# A minibinder against a cyclophilin-like protein from Fulvimonas soli

Target, a cyclophilin-like domain-containing protein (possibly a single domain of it): MDIRMAIGSTTLTATLDDNPTARDFAALLPLTVTLQDFHSTEKISGELPGRLSQEGAPASAAGAAGDIAFYAPWGNLALFHRPGPDARGLIKMGRIVSGIEALERPGPLRVTISRADQR

Starting binder, 94 residues: SKKVKELIERLKNAKFSNKKKKLTFLEDLKIKNEFEISSKKDFEKFLEKIGYEKMKENEDFLEILIEVLEADKPSLYLFPHEGKPYAIIVEILN

Predicted starting complex, target first:
């Protein structure tokens, strides 16, 4: 599933994976969140307005630059712009296709996330 | 509380990895403590500083403490407590 992430006049494009966690995330869209810096490797949201399924997810994962992920223990979105450490309960949900550089600047970002449905 | 008692006993018996570590404790995404450990005795001091007694009924916290004590690689452990996000960041020291 293709999605868009709008930060002011900048638009990032991304794709969501075909897994239970990603499908539950897609059901929350459209969604506006404030992202903040965490661990110099990612931007994270506050707790999402719903718990996402962990069915079939590995016990841990390490985020790679461009990963869209969910921290199950906190219930929040994580967008990686650099490689992160192995984290228990991190579940990958998708990939940023274009515009990742918008996430590399320090400071909070207000992001609107929506489906890229063209038809 | 049966599970809590089991986890506390497991934590007592858990084996310190033979690795020096820097532990960073985050409460509500803010650094509250940074502590270097080279022994289980150092880990017990870390627990005291982060307020273990206030959180020792939290099963997620106890499970994470066991993993942190045994950790031999850089790792991130996350848990919720009283509606706030908490984390322990493990860095391996040379």
């Amino acid at each position: 599933m293709d999605i868009r992430m709008a930060i002011g006049s900048t638009t990032l494009t991304a794709t969501l994976d075909d897994n239970p966690t990603a499908r539950d995330f897609a059901a929350l869209l459209p969604l506006t969140v404030t992202l903040q810096d965490f661990h110099s490797t990612e931007k994270i949201s506050g707790e999402l307005p719903g718990r996402l399924s962990q069915e079939g997810a590995p016990a841990s994962a390490a985020g790679a630059a461009g990963d869209i992920a969910f921290y199950a223990p906190w219930g929040n979105l994580a967008l990686f712009h650099r490689p992160g450490p192995d984290a228990r309960g991190l579940i990958k949900m998708g990939r940023i296709v274009s515009g990742i550089e918008a996430l590399e600047r320090p400071g909070p970002l207000r992001v609107t996330i929506s489906r890229a449905d063209q038809r | 509380s049966k599970k809590v008692k089991e986890l506390i006993e497991r934590l007592k018996n858990a084996k310190f990895s033979n690795k020096k570590k820097k532990l960073t404790f985050l409460e509500d995404l803010k650094i509250k403590n940074e502590f270097e450990i080279s022994s289980k005795k150092d880990f017990e001091k870390f627990l005291e500083k982060i307020g273990y007694e206030k959180m020792k009924e939290n099963e997620d916290f106890l499970e994470i403490l066991i993993e942190v004590l045994e950790a031999d690689k850089p790792s991130l452990y996350l848990f919720p407590h009283e509606g706030k996000p908490y984390a322990i960041i493990v860095e391996i020291l040379n």

The site on the target comprised strand residues Phe38, Ile44, Tyr71 and Asn76, and loop residues His39, Gly46, Glu47, Pro73, Trp74 and Pro85 to Arg88. The starting binder met it mainly through strands 3 and 4, along with Leu26 in strand 1, Leu29 in a loop and Glu67 in helix 3. All structures and binding effects described here were computed, and none should be taken as an experimental result. Changes are named by binder position, and each design was compared with the running best, initially the starting binder.

## Strands 3 and 4 against the target's aromatic residues

Leu76Thr gave a large predicted loss. In strand 3, the leucine had packed against target Phe38, Tyr71 and Ala87, while its backbone hydrogen-bonded to the backbone of target Asp86 and Arg88. With threonine, no reliable complex was predicted, perhaps because a short, partly polar side chain covered this hydrophobic patch poorly.

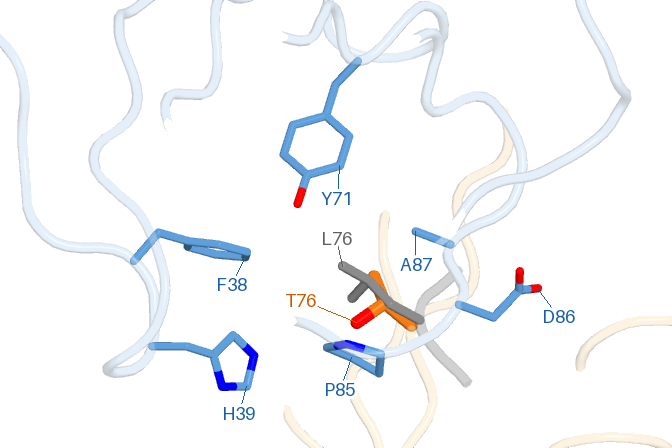
Leu76Thr near target Phe38, Tyr71 and Ala87, with the old side chain in gray, the new one in orange and target residues in blue. Dashes in these pictures mark polar contacts in a single prediction; some don't hold up in repeat predictions, and the text doesn't count them.

Leu76Tyr scored below the running best. The binder's placement again became uncertain, which suggested that a bulky ring with a hydroxyl fitted the leucine's space poorly.

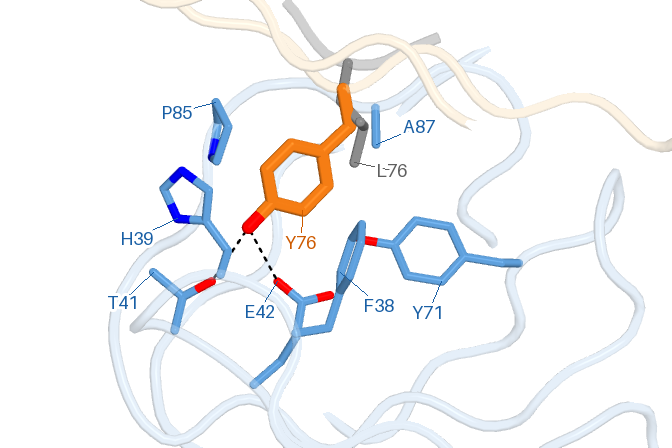
Leu76Tyr with target Phe38, His39, Tyr71 and Ala87.

Ile89Leu was predicted to be neutral and was not kept. Both isomers packed against target His39 from strand 4, and the loss of a contact between binder Leu26 and target Phe38 carried no evident cost.

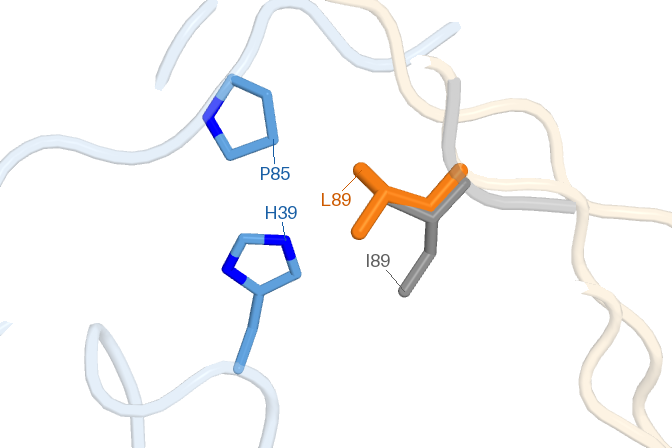
Ile89Leu beside target His39 and Pro85.

Pro74Asp+Leu76His was computed to be strongly unfavorable. The loop proline had only grazed target Asp86, whereas the leucine had been central to the interface, and the variant had no dependable binding mode. Charge repulsion from the aspartate or the polarity of histidine could have been responsible, but the two were not separated.

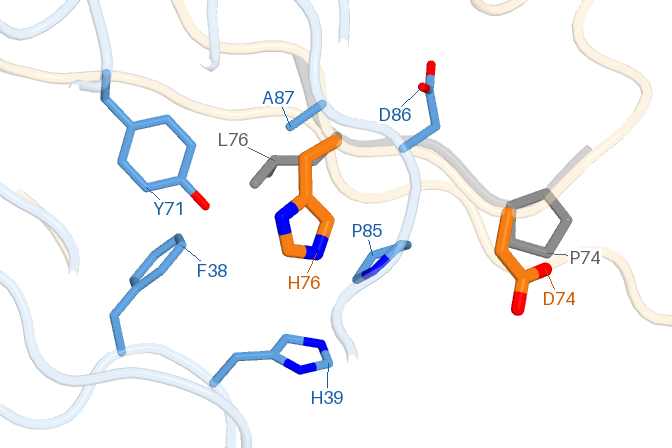
Pro74Asp+Leu76His near target Phe38, Tyr71 and Asp86.

Tyr86Phe made no appreciable predicted difference and was set aside. This strand 4 residue hydrogen-bonded to target Trp74 through its backbone before and after, consistent with a dispensable hydroxyl. Binder Leu76 also picked up a contact with target Pro85.

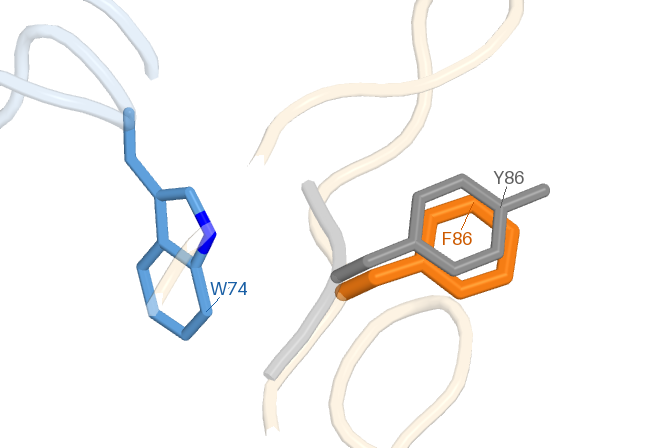
Tyr86Phe beside target Trp74.

Ser75Tyr scored level with the running best and was not adopted. The strand 3 serine had scarcely reached target Asp86, whereas tyrosine packed against target Asp86, Ala87 and Arg88 and hydrogen-bonded to target Ser60. Binder Leu76 again reached target Pro85. The contacts did not explain why this broader interface brought no benefit.

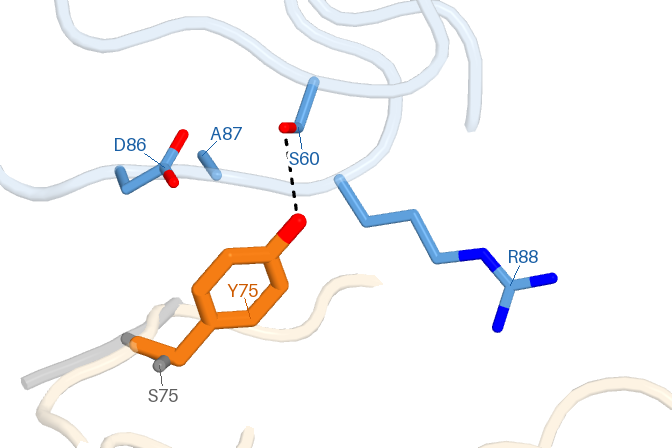
Ser75Tyr with target Ser60, Asp86, Ala87 and Arg88.

With Leu76Ala, the design was much less likely to bind, by the model. No well-defined complex remained, probably because a methyl group could not span the leucine's contacts with target Phe38, Tyr71 and Ala87. Being nonpolar was evidently not enough.

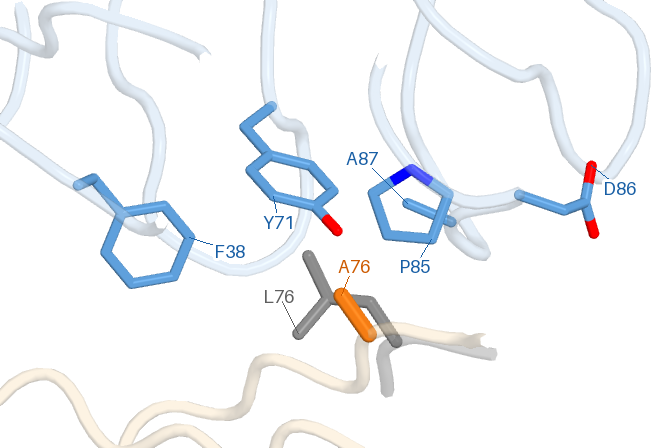
Leu76Ala near target Phe38, Tyr71 and Ala87.

Leu78Arg was predicted to be highly deleterious. This second strand 3 leucine had rested against target Tyr71, Pro73 and Trp74, and the arginine variant could not be placed with confidence. Burying a charge among these rings would plausibly be costly.

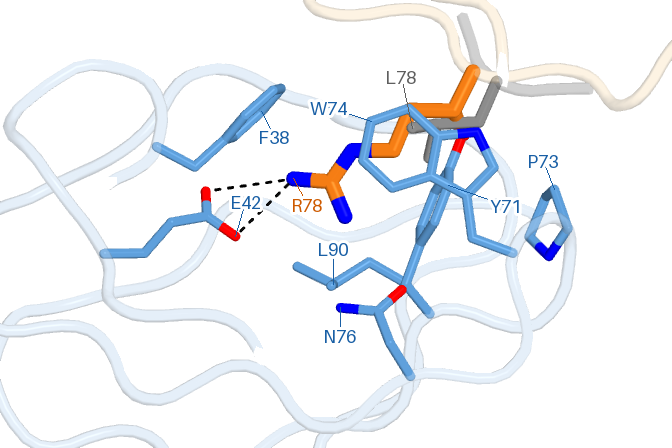
Leu78Arg with target Tyr71, Pro73 and Trp74.

Pro85Lys produced a predicted gain and became the running best. Both residues packed against target Trp74 from strand 4, and binder Lys73 gained a contact with target Asp86. Lysine can lay its hydrocarbon stem along an indole ring, and removing proline may also have relaxed the strand, although neither explanation was established.

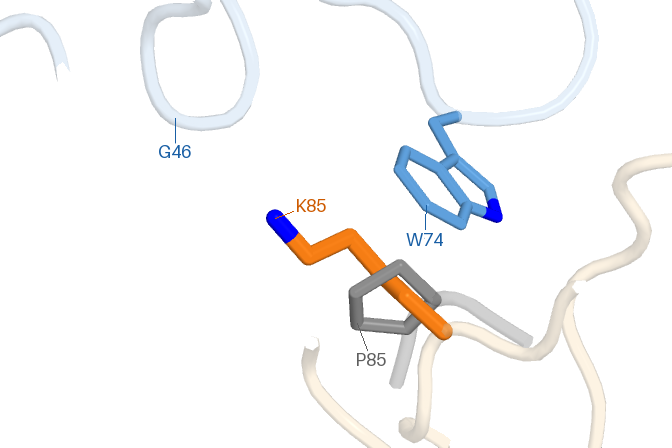
Pro85Lys beside target Gly46 and Trp74.

## Strands 3 and 4 and the loop at Leu29

On the Lys85 background, Leu76Ile was computed to be neutral and was not retained. Isoleucine kept the packing on target Phe38 but exchanged target Tyr71 and Ala87 for His39 and Pro85. The backbone hydrogen bond to target Asp86 persisted, while that to Arg88 did not. An aliphatic side chain of equal size apparently served as well through different contacts.

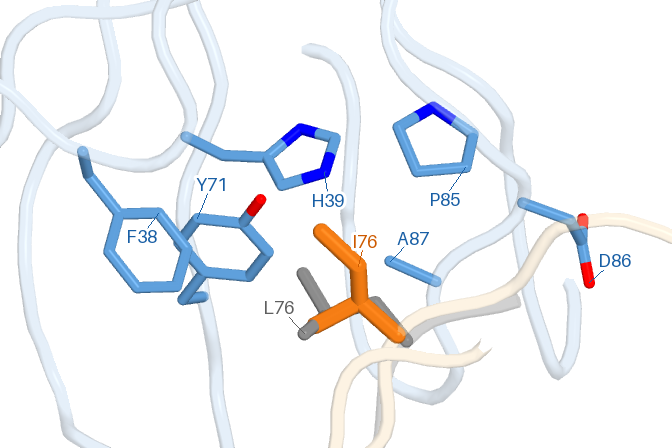
Leu76Ile with target Phe38, His39, Tyr71 and Pro85.

Leu76Asp+Leu78Trp scored far below the running best. Both leucines had faced the target's hydrophobic surface around Tyr71, and without them the model found no convincing arrangement. A buried carboxylate or an oversized indole could each have been disruptive, so neither could be singled out.

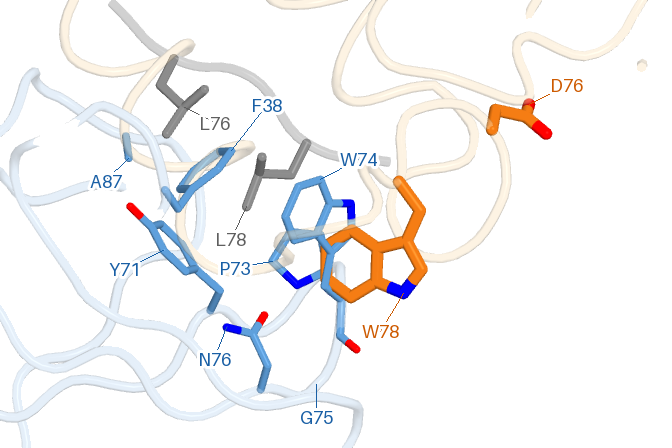
Leu76Asp+Leu78Trp laid onto the earlier design's pose, near target Phe38, Tyr71, Pro73 and Trp74.

Leu29Gly led to a large predicted loss. The loop leucine had packed against target Phe38, Ile44 and Trp74, whereas glycine made no lasting contact. The change removed hydrophobic cover and may also have loosened the loop.

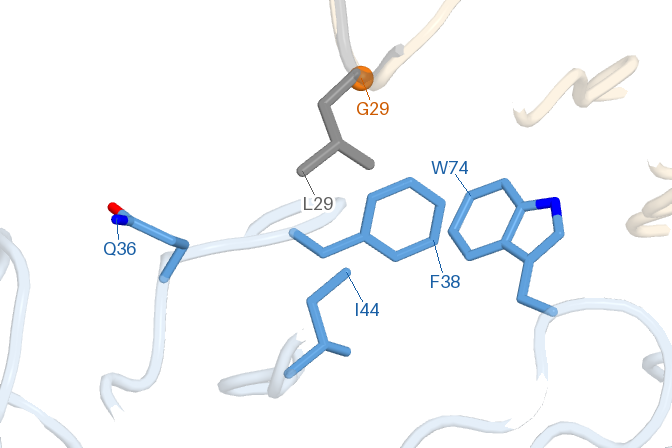
Leu29Gly near target Phe38, Ile44 and Trp74.

Ile89Lys was computed to be unfavorable. Lysine still packed against target His39, but binder Lys73 lost its contact with target Asp86. Since leucine had been tolerated, the position seemed to prefer a branched hydrophobic residue to a flexible, charged one.

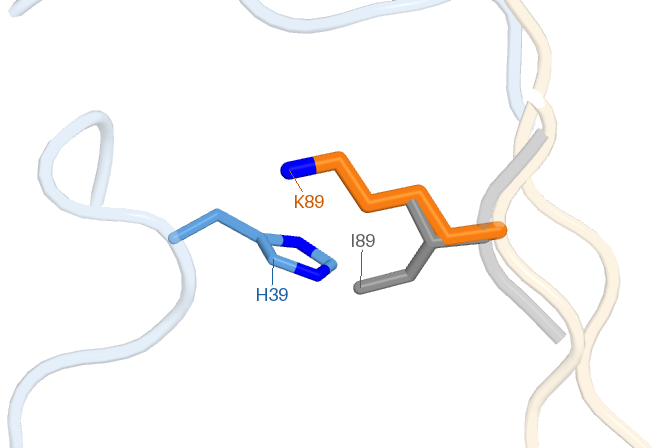
Ile89Lys beside target His39.

## Helix 3, the adjoining loop and strand 3

Glu70Val was predicted to have little effect and was not carried forward. Neither side chain at this helix 3 position made sustained contact with the target, in keeping with the outcome.

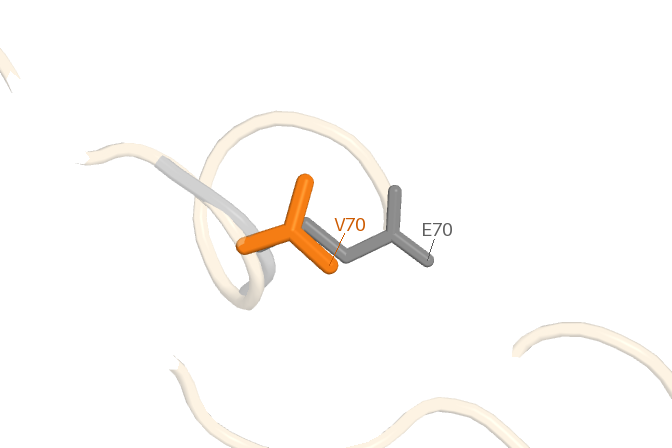
Glu70Val, with no target residue close enough to be drawn.

Ala71Val+Leu76Ile scored above the running best and replaced it. Loop position 71 had no persistent target contact before or after. Isoleucine packed against target His39 and Pro85 in place of the leucine's partners, and kept the backbone hydrogen bond to target Asp86 but not Arg88. Because Leu76Ile alone had been neutral, the gain appeared to need Val71, by itself or with the isoleucine. The contacts did not show how it acted.

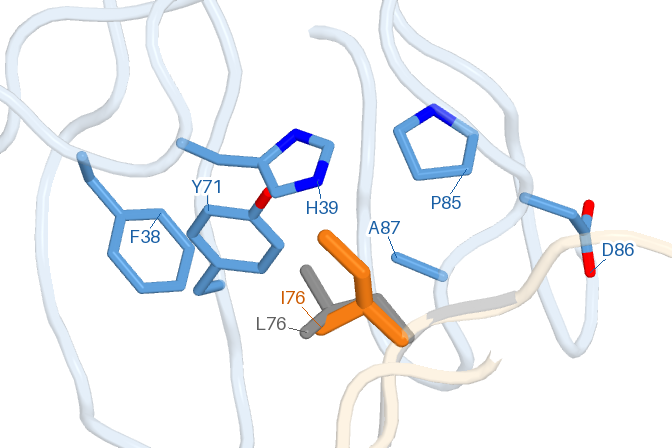
The Leu76Ile change with target Phe38, His39, Tyr71 and Pro85.

Leu78Pro made the design much more likely to bind, by the model, and it became the running best. Proline preserved the packing on target Tyr71, Pro73 and Trp74 and added target Arg88. Binder Ile64 and Tyr77 also gained packing on that arginine, and binder Pro80 met target Pro73. Binder Leu29 lost its contact with target Phe38, and binder Glu67 its packing on target Arg88. The compact, nonpolar ring may have nested among the target's rings while fixing the backbone in a favorable shape.

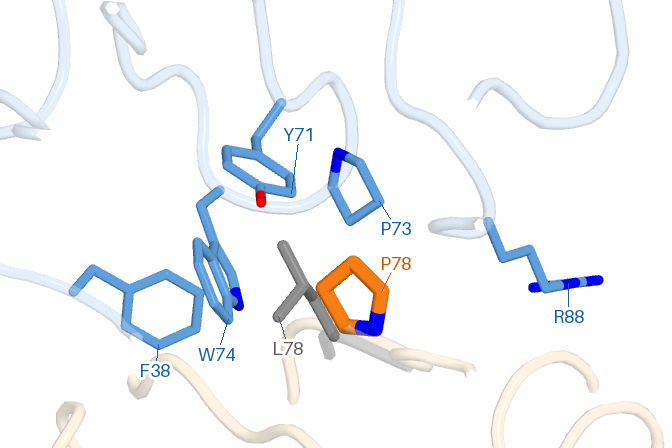
Leu78Pro with target Tyr71, Pro73, Trp74 and Arg88.

Ile76Asn was predicted to be severely deleterious. In the running best, isoleucine now packed against target Phe38, His39, Pro85 and Ala87, with backbone hydrogen bonds to both Asp86 and Arg88. Asparagine left the complex poorly defined, presumably because its amide was ill suited to this largely nonpolar patch.

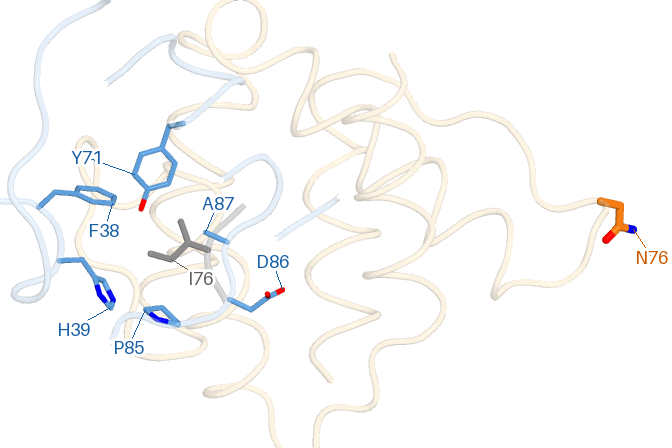
Ile76Asn laid onto the earlier design's pose, near target Phe38, His39, Pro85 and Ala87.

Pro80Asn scored about the same as the running best and was not kept. Packing on target Pro73 dwindled to a marginal contact, while binder Phe79 gained a backbone hydrogen bond to target Trp74. These two effects along strand 3 may have offset each other.

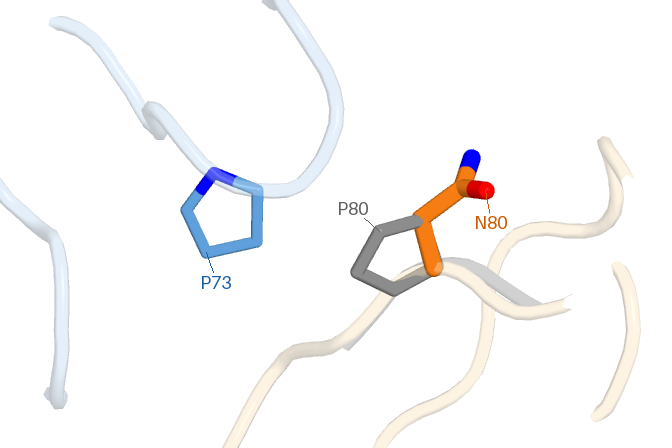
Pro80Asn beside target Pro73.

Ile76Val gave a predicted loss. Valine retained both backbone hydrogen bonds and the packing on target Pro85 and Ala87, but no longer reached target Phe38 or His39. Binder Leu29 regained its contact with target Phe38, evidently without making up for the side chain being one carbon smaller.

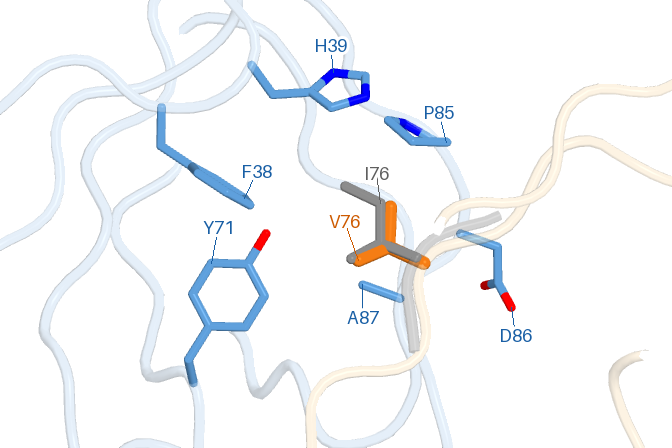
Ile76Val with target Phe38, His39, Pro85 and Ala87.

## The complete interface

The best design overall carried Ala71Val+Leu76Ile+Leu78Pro+Pro85Lys. It scored far above the starting binder, and its interface was predicted with confidence.

Final binder: SKKVKELIERLKNAKFSNKKKKLTFLEDLKIKNEFEISSKKDFEKFLEKIGYEKMKENEDFLEILIEVLEVDKPSIYPFPHEGKKYAIIVEILN

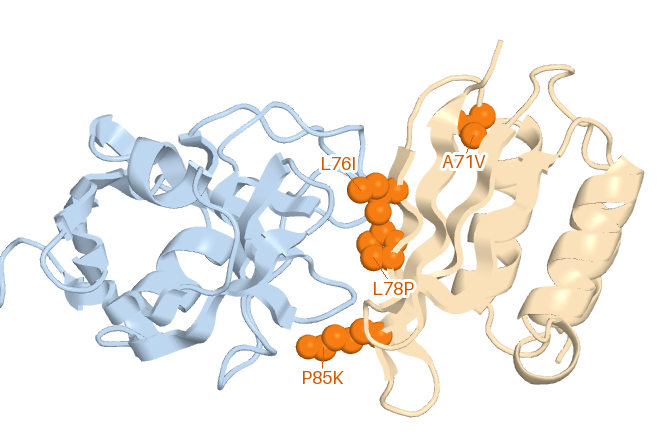
The whole final complex, with the target in pale blue, the binder in pale orange and the side chains that differ from the start as orange spheres.

## What the target wants from a binder

The predictions favored an interface built on strand 3, with the backbone of binder position 76 hydrogen-bonded to target Asp86 and Arg88. The side chain there needed to be aliphatic and large enough to reach target Phe38 or His39, as leucine and isoleucine were. At binder position 78, proline suited target Tyr71, Pro73 and Trp74 much better than leucine.

Around this core, the model favored Leu29 against target Trp74, and isoleucine or leucine at binder position 89 against target His39. Binder Lys85 was preferred to proline, and in the final complex it both packed on target Trp74 and hydrogen-bonded to target Asn76. Target Arg88 formed salt bridges with binder Glu63 and Glu67, though their contribution was not tested. Binder Val71 was favored together with Ile76 despite lacking steady target contact, while positions 70, 75, 80 and 86 each tolerated the one alternative tried.

The predictions argued against smaller, polar or aromatic residues at binder position 76, arginine at 78, glycine at 29 and lysine at 89. Overall, they favored closely fitting nonpolar side chains on the target's rings, and added contacts alone did not ensure a gain.